# Fitting a nanobody to a Synechococcus DUF1416 protein

The starting design is a 118-residue nanobody against a DUF1416 domain-containing protein from an unclassified Synechococcus. All structures and outcomes here are computed from predicted interfaces, not measured.

Target: MIPMKKILQLSVTHFISTGLHSLWIGGVIVLFNTPLSAQVVQGQVIKGGRPVRGVPTRILTVDGAETVAGPSYTNSMGLYYFSSVRAGKWKLRIDGPDGVRQQEINVKSPATNIPPIDIENR

Starting nanobody: QVQLQESGGGLVQAGGSLRLSCAASGYTVSDLPNGWYRQAPGKEREFVAAIFHFGFTSYADSVKGRFTISRDNAKNTVYLQMNSLKPEDTAVYYCAAESVGPTDKEYWGQGTQVTVSS

A model of the two together, with the target as the first chain:
């Protein structure tokens, strides 16, 4: 899991690293590490209208052959979160207590909010 | 140390409106998922609404279109605007904050009573 502090730190680092300091300090290289292709994916897992805690979620390649992010386990609000997913088409995998669900998602900048996924009777 | 304090509950007639507030300290409200739950007498506590990064919100089906969760980062406060209230909305409403991940640290307020009379 990537903490929210790291997301805010990346934003501040990017702003600072484009600043004026490199010219005055004579060859000082501004160290910044911006994952320019890193996008947020988040959503909610519910079952019969109730959030479900502890559900593993993963981002896979479209063919399902590789896990590219996760697992992210849902919290008590049923929320999952990925901070570092490249934009494009991927597959979201949800390992519910009654079976696995997968669906194609389209990840876009800066974040993709997946509508709640109800795993009731699935 | 995270602390949450609800306010704004009270007695209101059916069809009325209330706004609940959840003042947070010990974290920045934009840094964690925040939510509202409610518990009516004799019932289990149920999810009402959540707000997370980048304007992500989610609502229980029973409140969609009537309730709106929001936050004010300057006041470090989460709100629940409740419109078109019904007697079945009567409950103690709890504010919560919780990280996402394998360590599920949950923080809860003490609750505020909302009573909707017919």
């Amino acid at each position: 899991m990537i903490p929210m502090k790291k997301i805010l730190q990346l934003s501040v680092t990017h702003f600072i690293s484009t600043g004026l300091h490199s010219l005055w300090i004579g060859g000082v290289i501004v160290l910044f590490n911006t994952p320019l292709s890193a996008q947020v994916v988040q959503g909610q897992v519910i079952k019969g209208g109730r959030p479900v805690r502890g559900v593993p979620t993963r981002i896979l390649t479209v063919d399902g052959a590789e896990t590219v992010a996760g697992p992210s386990y849902t919290n008590s609000m049923g929320l999952y979160y990925f901070s570092s997913v490249r934009a494009g088409k991927w597959k979201l995998r949800i390992d519910g207590p009654d079976g696995v669900r997968q669906q194609e998602i389209n990840v876009k900048s800066p974040a993709t909010n997946i509508p709640p996924i109800d795993i009731e009777n699935r | 140390q995270v602390q949450l304090q609800e306010s704004g509950g009270g007695l209101v007639q059916a069809g009325g409106s209330l706004r609940l507030s959840c003042a947070a300290s010990g974290y920045t409200v934009s840094d964690l998922p925040n939510g509202w739950y409610r518990q009516a007498p004799g019932k289990e506590r149920e999810f009402v609404a959540a707000i997370f990064h980048f304007g992500f919100t989610s609502y229980a089906d029973s409140v969609k279109g009537r309730f709106t969760i929001s936050r004010d980062n300057a006041k470090n406060t989460v709100y629940l605007q409740m419109n078109s209230l019904k007697p079945e909305d009567t409950a103690v409403y709890y504010c919560a904050a919780e990280s996402v991940g394998p360590t599920d640290k949950e923080y809860w307020g003490q609750g505020t009573q909302v009573t909707v009379s017919s």

Numbering runs sequentially along each chain. The nanobody lies across the target's strands, its CDR2 loop setting three phenylalanines against a surface that includes the target's Val40, Gln42, Leu79 and Tyr81. CDR3 hydrogen-bonds to the target's Asn75 and Ser76 and forms a salt bridge with Arg53, while the framework meets Gln44, Pro51 and Met77.

Each mutant carries swaps in the nanobody and is compared with the parent, the best design so far.

## Leu32 to Pro

Problem: Leu32, in CDR1, has no steady target contact. What does proline do here?

Solution: Computed binding goes down sharply. Pro32 makes no steady contact either, but CDR3 loses two backbone hydrogen bonds to the target's Asn75. Proline may distort CDR1 and disturb the neighboring loop.

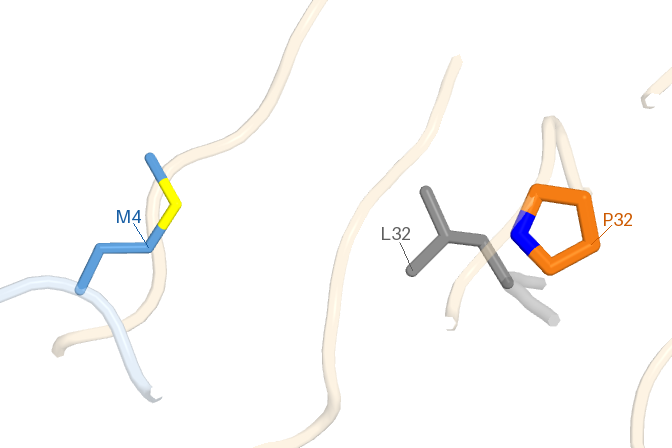
Leu32 to Pro with target Met4, showing the old side chain in gray, the new in orange and the target in blue. Dashes in these pictures mark polar contacts in a single prediction; only those that persist from model to model count as bonds in the text.

## Asn34 to Ser, Gly35 to Tyr, Ala97 to Trp

Problem: These CDR1 and CDR3 residues only graze the target's Met77. How does a bulkier set fare?

Solution: The mutant is predicted to bind far worse, with no reliable placement on the target. Crowding is plausible, though no single swap can be blamed.

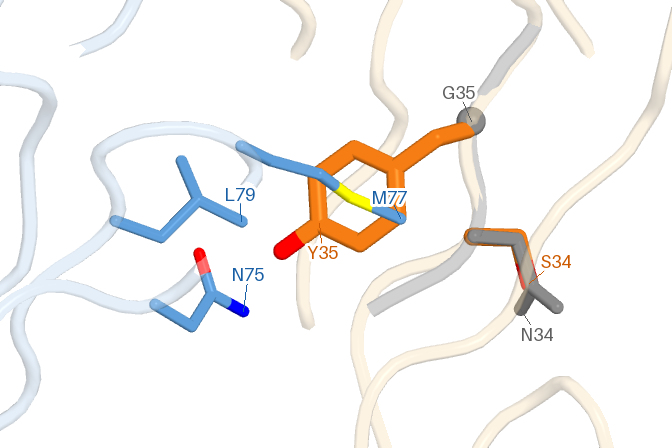
Gly35 to Tyr and Asn34 to Ser, overlaid on the parent's pose, with target Asn75, Met77 and Leu79.

## His53 to Pro

Problem: His53, in CDR2, packs against the target's Tyr81 and hydrogen-bonds to Gln42 through its backbone. What follows from proline?

Solution: The swap is predicted to impair binding severely, and no convincing complex emerges. Proline's restricted backbone may suit this loop poorly.

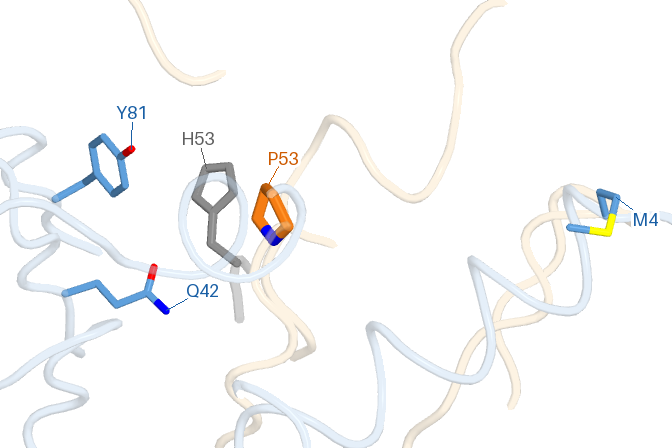
His53 to Pro with target Met4, Gln42 and Tyr81.

## Gly35 to Val

Problem: Gly35 lies at the fringe of the target's Met77. What happens with valine alone?

Solution: Computed binding falls steeply and the pose becomes uncertain. There is probably too little room for even a modest branched side chain.

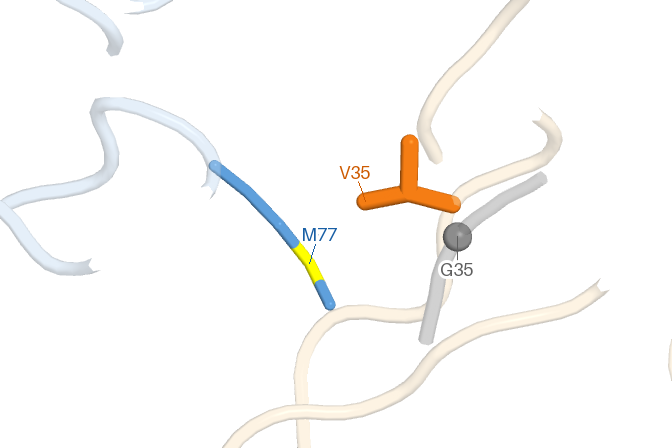
Gly35 to Val with target Met77.

## Val100 to Ile

Problem: Val100, in CDR3, rests against the target's Asn75, Leu79, Tyr80 and Tyr81. What does one more carbon do?

Solution: Computed binding goes up, and this mutant becomes the parent. Ile100 packs against Leu79 and both tyrosines, perhaps filling that hydrophobic patch more fully. In the framework, Tyr37 gains a hydrogen bond to the target's Ser76, and Phe47 reaches Met77.

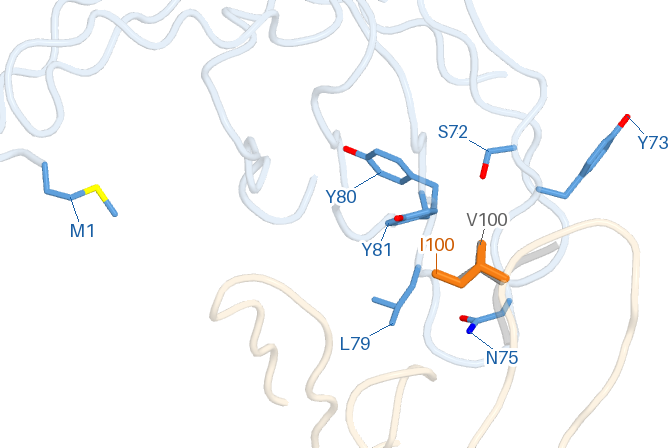
Val100 to Ile with target Asn75, Leu79, Tyr80 and Tyr81.

## Ala96 to Met

Problem: Ala96, at the base of CDR3, scarcely reaches the target's Met77. How does a longer side chain fare?

Solution: It is predicted to improve binding, and Met96 joins Ile100 in the parent. The flexible, nonpolar chain packs against Met77, apparently outweighing the loss of Tyr37's new hydrogen bond.

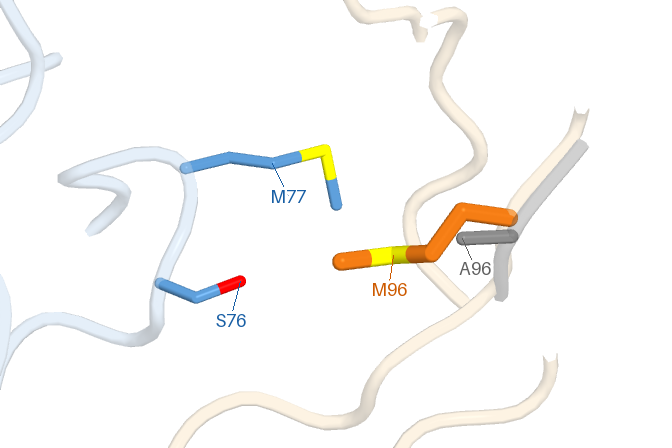
Ala96 to Met with target Ser76 and Met77.

## Pro33 to Ala, Ser58 to Val, Ile100 to Val

Problem: Pro33 packs against the target's Leu79, Ser58 hydrogen-bonds to Gln44, and Ile100 covers Asn75 and the hydrophobic patch. What is the net effect?

Solution: Computed binding is about level, so the parent stays. Ala33 meets the target's Met77, Val58 packs against Gln44 and Pro116, and Val100 holds the patch. New packing may offset lost hydrogen bonds, including those to Asn75 and Asn113.

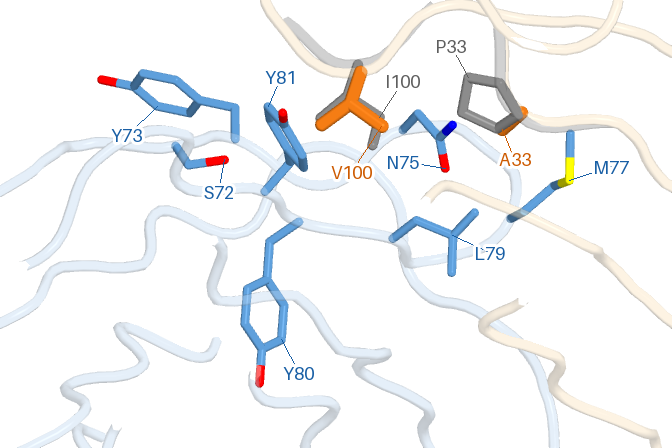
Ile100 to Val and Pro33 to Ala, with the parent overlaid on the mutant's pose, beside target Met77, Leu79 and Tyr81.

## Phe54 to Trp, Ser58 to Thr, Ile100 to Asn

Problem: Phe54 touches the target's Val40, Pro110 and Ala111, and its backbone bonds to Asn113. Ser58 bonds to Gln44, and Ile100 fills the patch. How do these swaps combine?

Solution: The mutant is predicted to bind much worse. Trp54 shifts toward the target's Tyr81 and Ser83, Thr58 keeps the Gln44 bond, and Asn100 trades its packing for a hydrogen bond to Tyr81. The changes at 54 and 100 are the likelier causes.

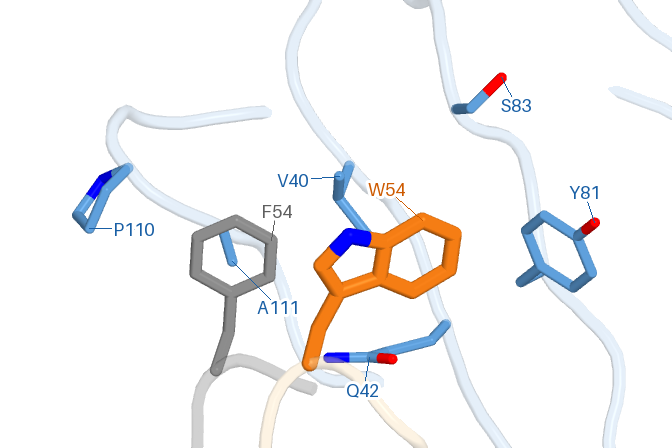
Phe54 to Trp with target Val40, Tyr81, Ser83, Pro110 and Ala111.

## Phe52 to Val, His53 to Leu, Glu106 to Tyr

Problem: Phe52 and His53 lean on the target's Tyr81, His53 also bonds to Gln42, and Glu106 pairs with Arg53. What do these replacements bring?

Solution: Computed binding drops heavily, leaving no trustworthy pose. Removing two rings and a salt bridge together may cost too much.

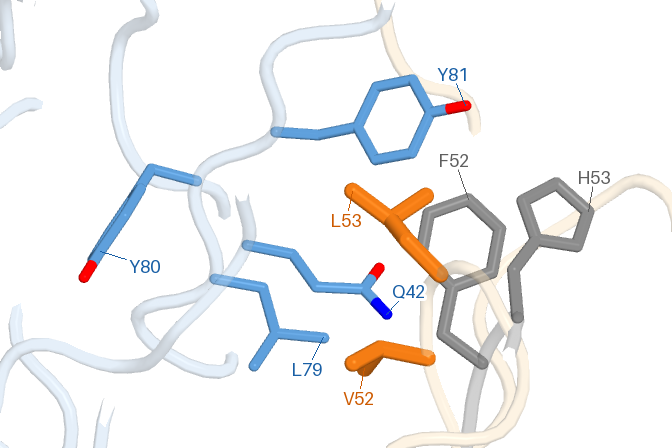
His53 to Leu and Phe52 to Val, overlaid on the parent's pose, with target Gln42, Leu79 and Tyr81.

## Asn34 to Ser, Gly35 to Phe, Ala50 to Pro

Problem: All three brush the target's Met77, and Ala50 also Leu79. What is the result?

Solution: The swaps are predicted to impair binding greatly, and the model finds no dependable placement. This fits crowding at position 35, though Ser34 or Pro50 could contribute.

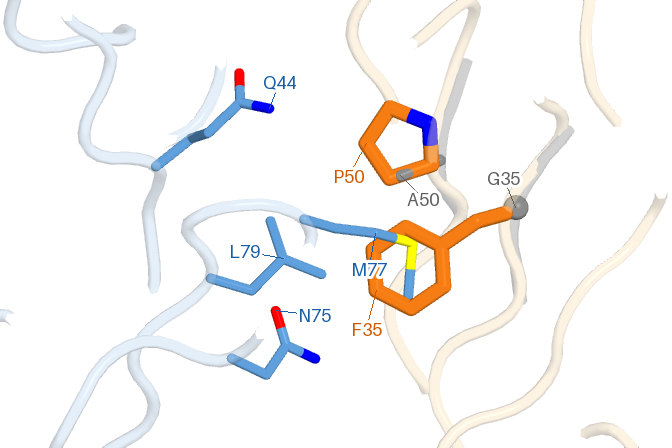
Gly35 to Phe and Ala50 to Pro, overlaid on the parent's pose, with target Met77 and Leu79.

## Ile100 to Val

Problem: Ile100 contacts the target's Asn75, Leu79, Tyr80 and Tyr81. With Met96 present, what does valine alone do?

Solution: Computed binding goes down markedly. Val100 touches the same residues, so its contacts do not explain the drop. The cost may lie elsewhere, as Phe47, Phe52 and Phe54 lose contacts with the target's Met77, Tyr81 and Asn113, respectively.

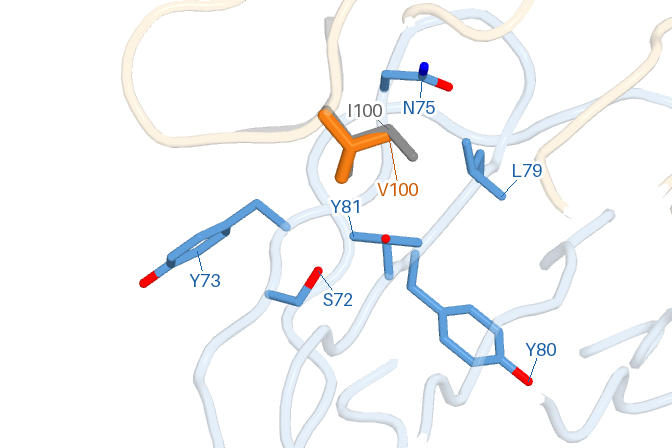
Ile100 to Val with target Asn75, Leu79, Tyr80 and Tyr81.

## Ser58 to Val

Problem: Ser58, in CDR2, hydrogen-bonds to the target's Gln44. What does a nonpolar residue do by itself?

Solution: Computed binding is essentially unchanged, and the parent stays. Val58 packs against the target's Gln44 and Pro116 while other CDR2 contacts rearrange, suggesting an even trade of hydrogen bonding for packing.

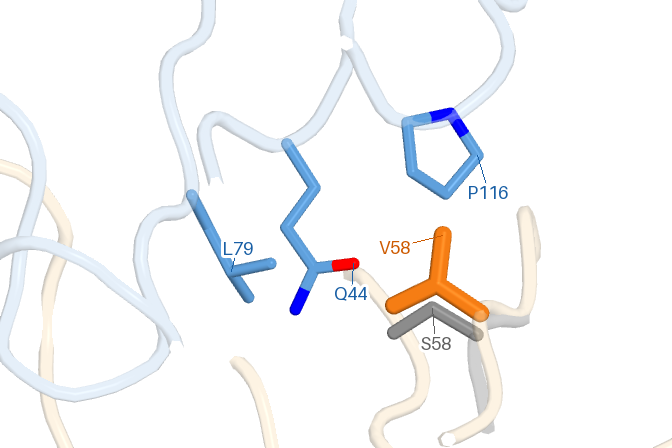
Ser58 to Val with target Gln44, Leu79 and Pro116.

## Phe56 to Leu

Problem: Phe56, in CDR2, spans the target's Gln42, Gly43, Leu79 and Asn113. How does leucine compare?

Solution: It is predicted to bind far worse. Leu56 no longer reaches the target's Leu79, and CDR3 loses its backbone bonds to Asn75. A flat ring probably covers the surface exposed at Gly43 better.

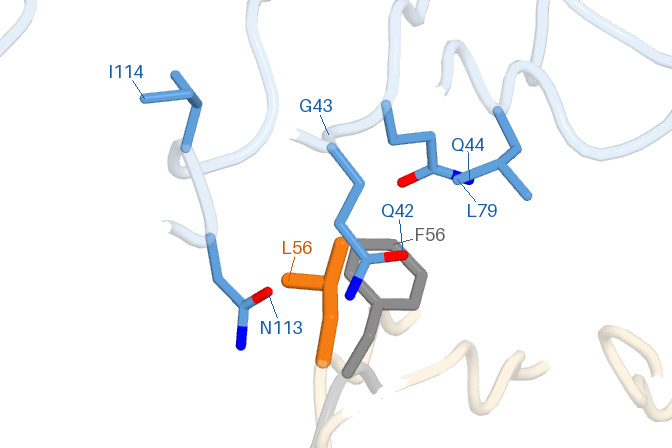
Phe56 to Leu with target Gln42, Gly43, Leu79 and Asn113.

## Phe56 to Lys

Problem: Phe56 covers that same uncharged surface. What about a long, charged side chain?

Solution: Computed binding plunges, and no credible pose remains. Lysine lacks the ring and would probably bury a charge without a partner.

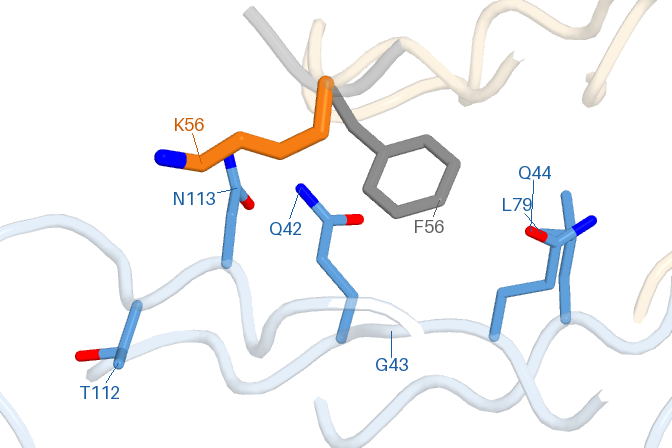
Phe56 to Lys, overlaid on the parent's pose, with target Gln42, Gly43, Leu79 and Asn113.

## Pro33 to Gly

Problem: Pro33, in CDR1, sits against the target's Leu79. What does removing its ring do?

Solution: The swap is predicted to impair binding. Gly33 only skims the target's Met77 and Leu79, and Glu98 loses its backbone bond to Asn75. Glycine offers little packing and may loosen the loop.

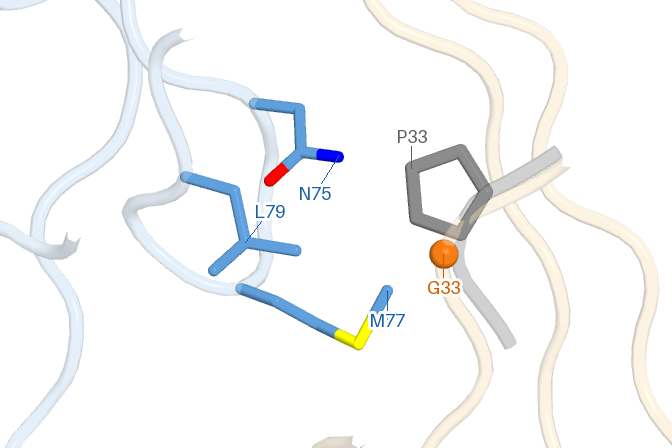
Pro33 to Gly with target Asn75, Met77 and Leu79.

## Gly55 to Leu, Ile100 to Gln, Glu106 to His

Problem: Gly55 grazes the target's Asn113, Ile100 occupies the patch, and Glu106 pairs with Arg53. How does this trio fare?

Solution: Computed binding goes down. Leu55 adds no real contact, Gln100 hardly reaches the target's Tyr81, and His106 rests on Ser76. The salt bridges from Glu106 and Glu98 to Arg53 both vanish, so lost packing and charge pairing may share the blame.

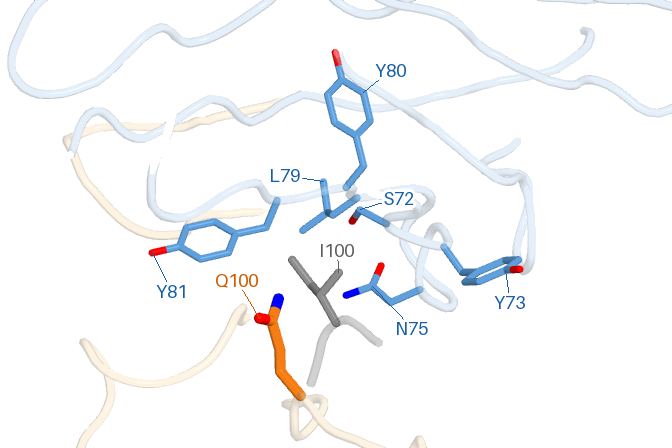
Ile100 to Gln with target Asn75, Leu79, Tyr80 and Tyr81.

## His53 to Pro, with Met96 and Ile100

Problem: His53 still touches the target's Gln42 and Tyr81. How does proline behave in this parent?

Solution: The mutant is again predicted to bind far worse. Pro53 keeps a backbone bond to the target's Gln42, but both it and Phe52 lose Tyr81, and Tyr37 and Phe47 leave Met77. A reshaped loop may shift the whole nanobody.

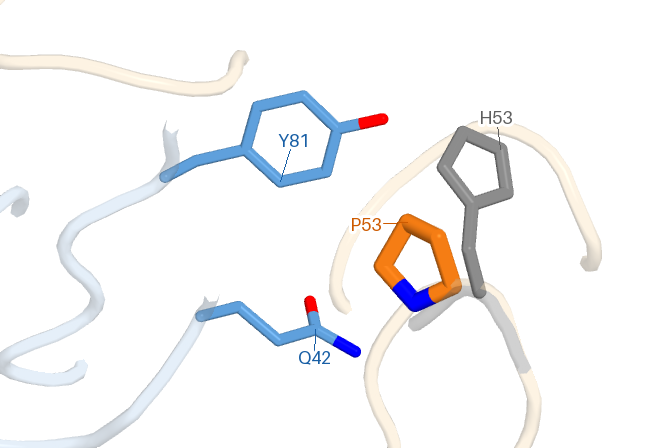
His53 to Pro with target Gln42 and Tyr81.

## His53 to Asp, Ser58 to Val, Ile100 to Val

Problem: His53 meets the target's Gln42 and Tyr81, Ser58 bonds to Gln44, and Ile100 fills the patch. What do these swaps do together?

Solution: Computed binding goes up, and all three are kept. Asp53 retains the backbone bond to the target's Gln42 without packing on Tyr81, Val58 contacts Gln44 and Pro116, and Val100 holds the patch. Alone, Val58 is neutral and Val100 unfavorable, which hints at Asp53 or the combination, but the contacts offer no clear explanation.

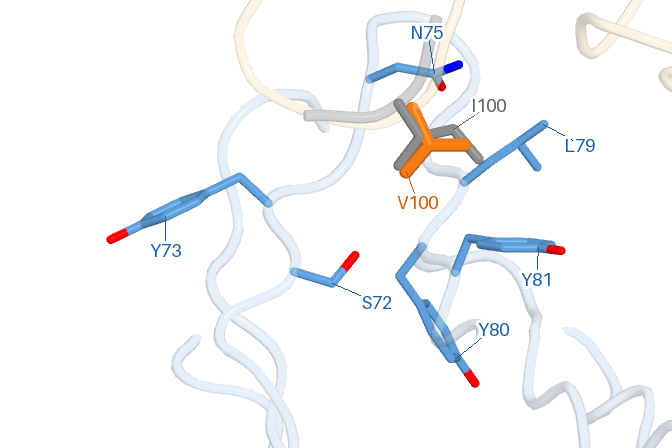
Ile100 to Val with target Asn75, Leu79, Tyr80 and Tyr81.

## The resulting design

The best design carries Asp53, Val58 and Met96, with position 100 back at valine. It has a confidently modelled interface and is predicted to bind far better than the start.

Final nanobody: QVQLQESGGGLVQAGGSLRLSCAASGYTVSDLPNGWYRQAPGKEREFVAAIFDFGFTVYADSVKGRFTISRDNAKNTVYLQMNSLKPEDTAVYYCMAESVGPTDKEYWGQGTQVTVSS

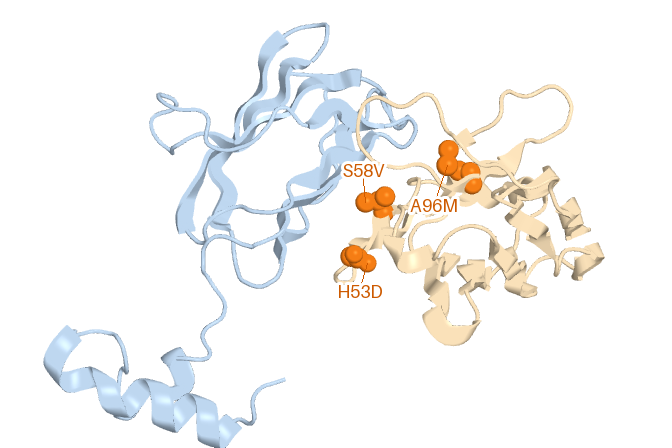
The final complex, with the target in pale blue, the nanobody in pale orange and side chains that differ from the start as orange spheres.

## What this target wants

The predictions favor nonpolar cover for the target's strands: an aromatic ring at nanobody position 56 over Gly43 and Leu79, and valine or isoleucine at 100 against Leu79, Tyr80 and Tyr81, the choice depending on the other swaps. Methionine at 96 suits the target's Met77. The nanobody's Pro33, Phe52 and Phe54 complete the packing, and position 58 accepts serine or valine.

Polar contacts frame this core. The nanobody's Glu98 and Glu106 pair with the target's Arg53, CDR3 hydrogen-bonds to Asn75 and Ser76, and the backbone of histidine or aspartate at 53 bonds to Gln42.

In the nanobody, the predictions argue against proline at 32 or 53, glycine at 33, bulk at 35, and leucine or lysine at 56. Polar residues at 100 and removal of Glu106 also look unfavorable, though these appear only alongside other swaps.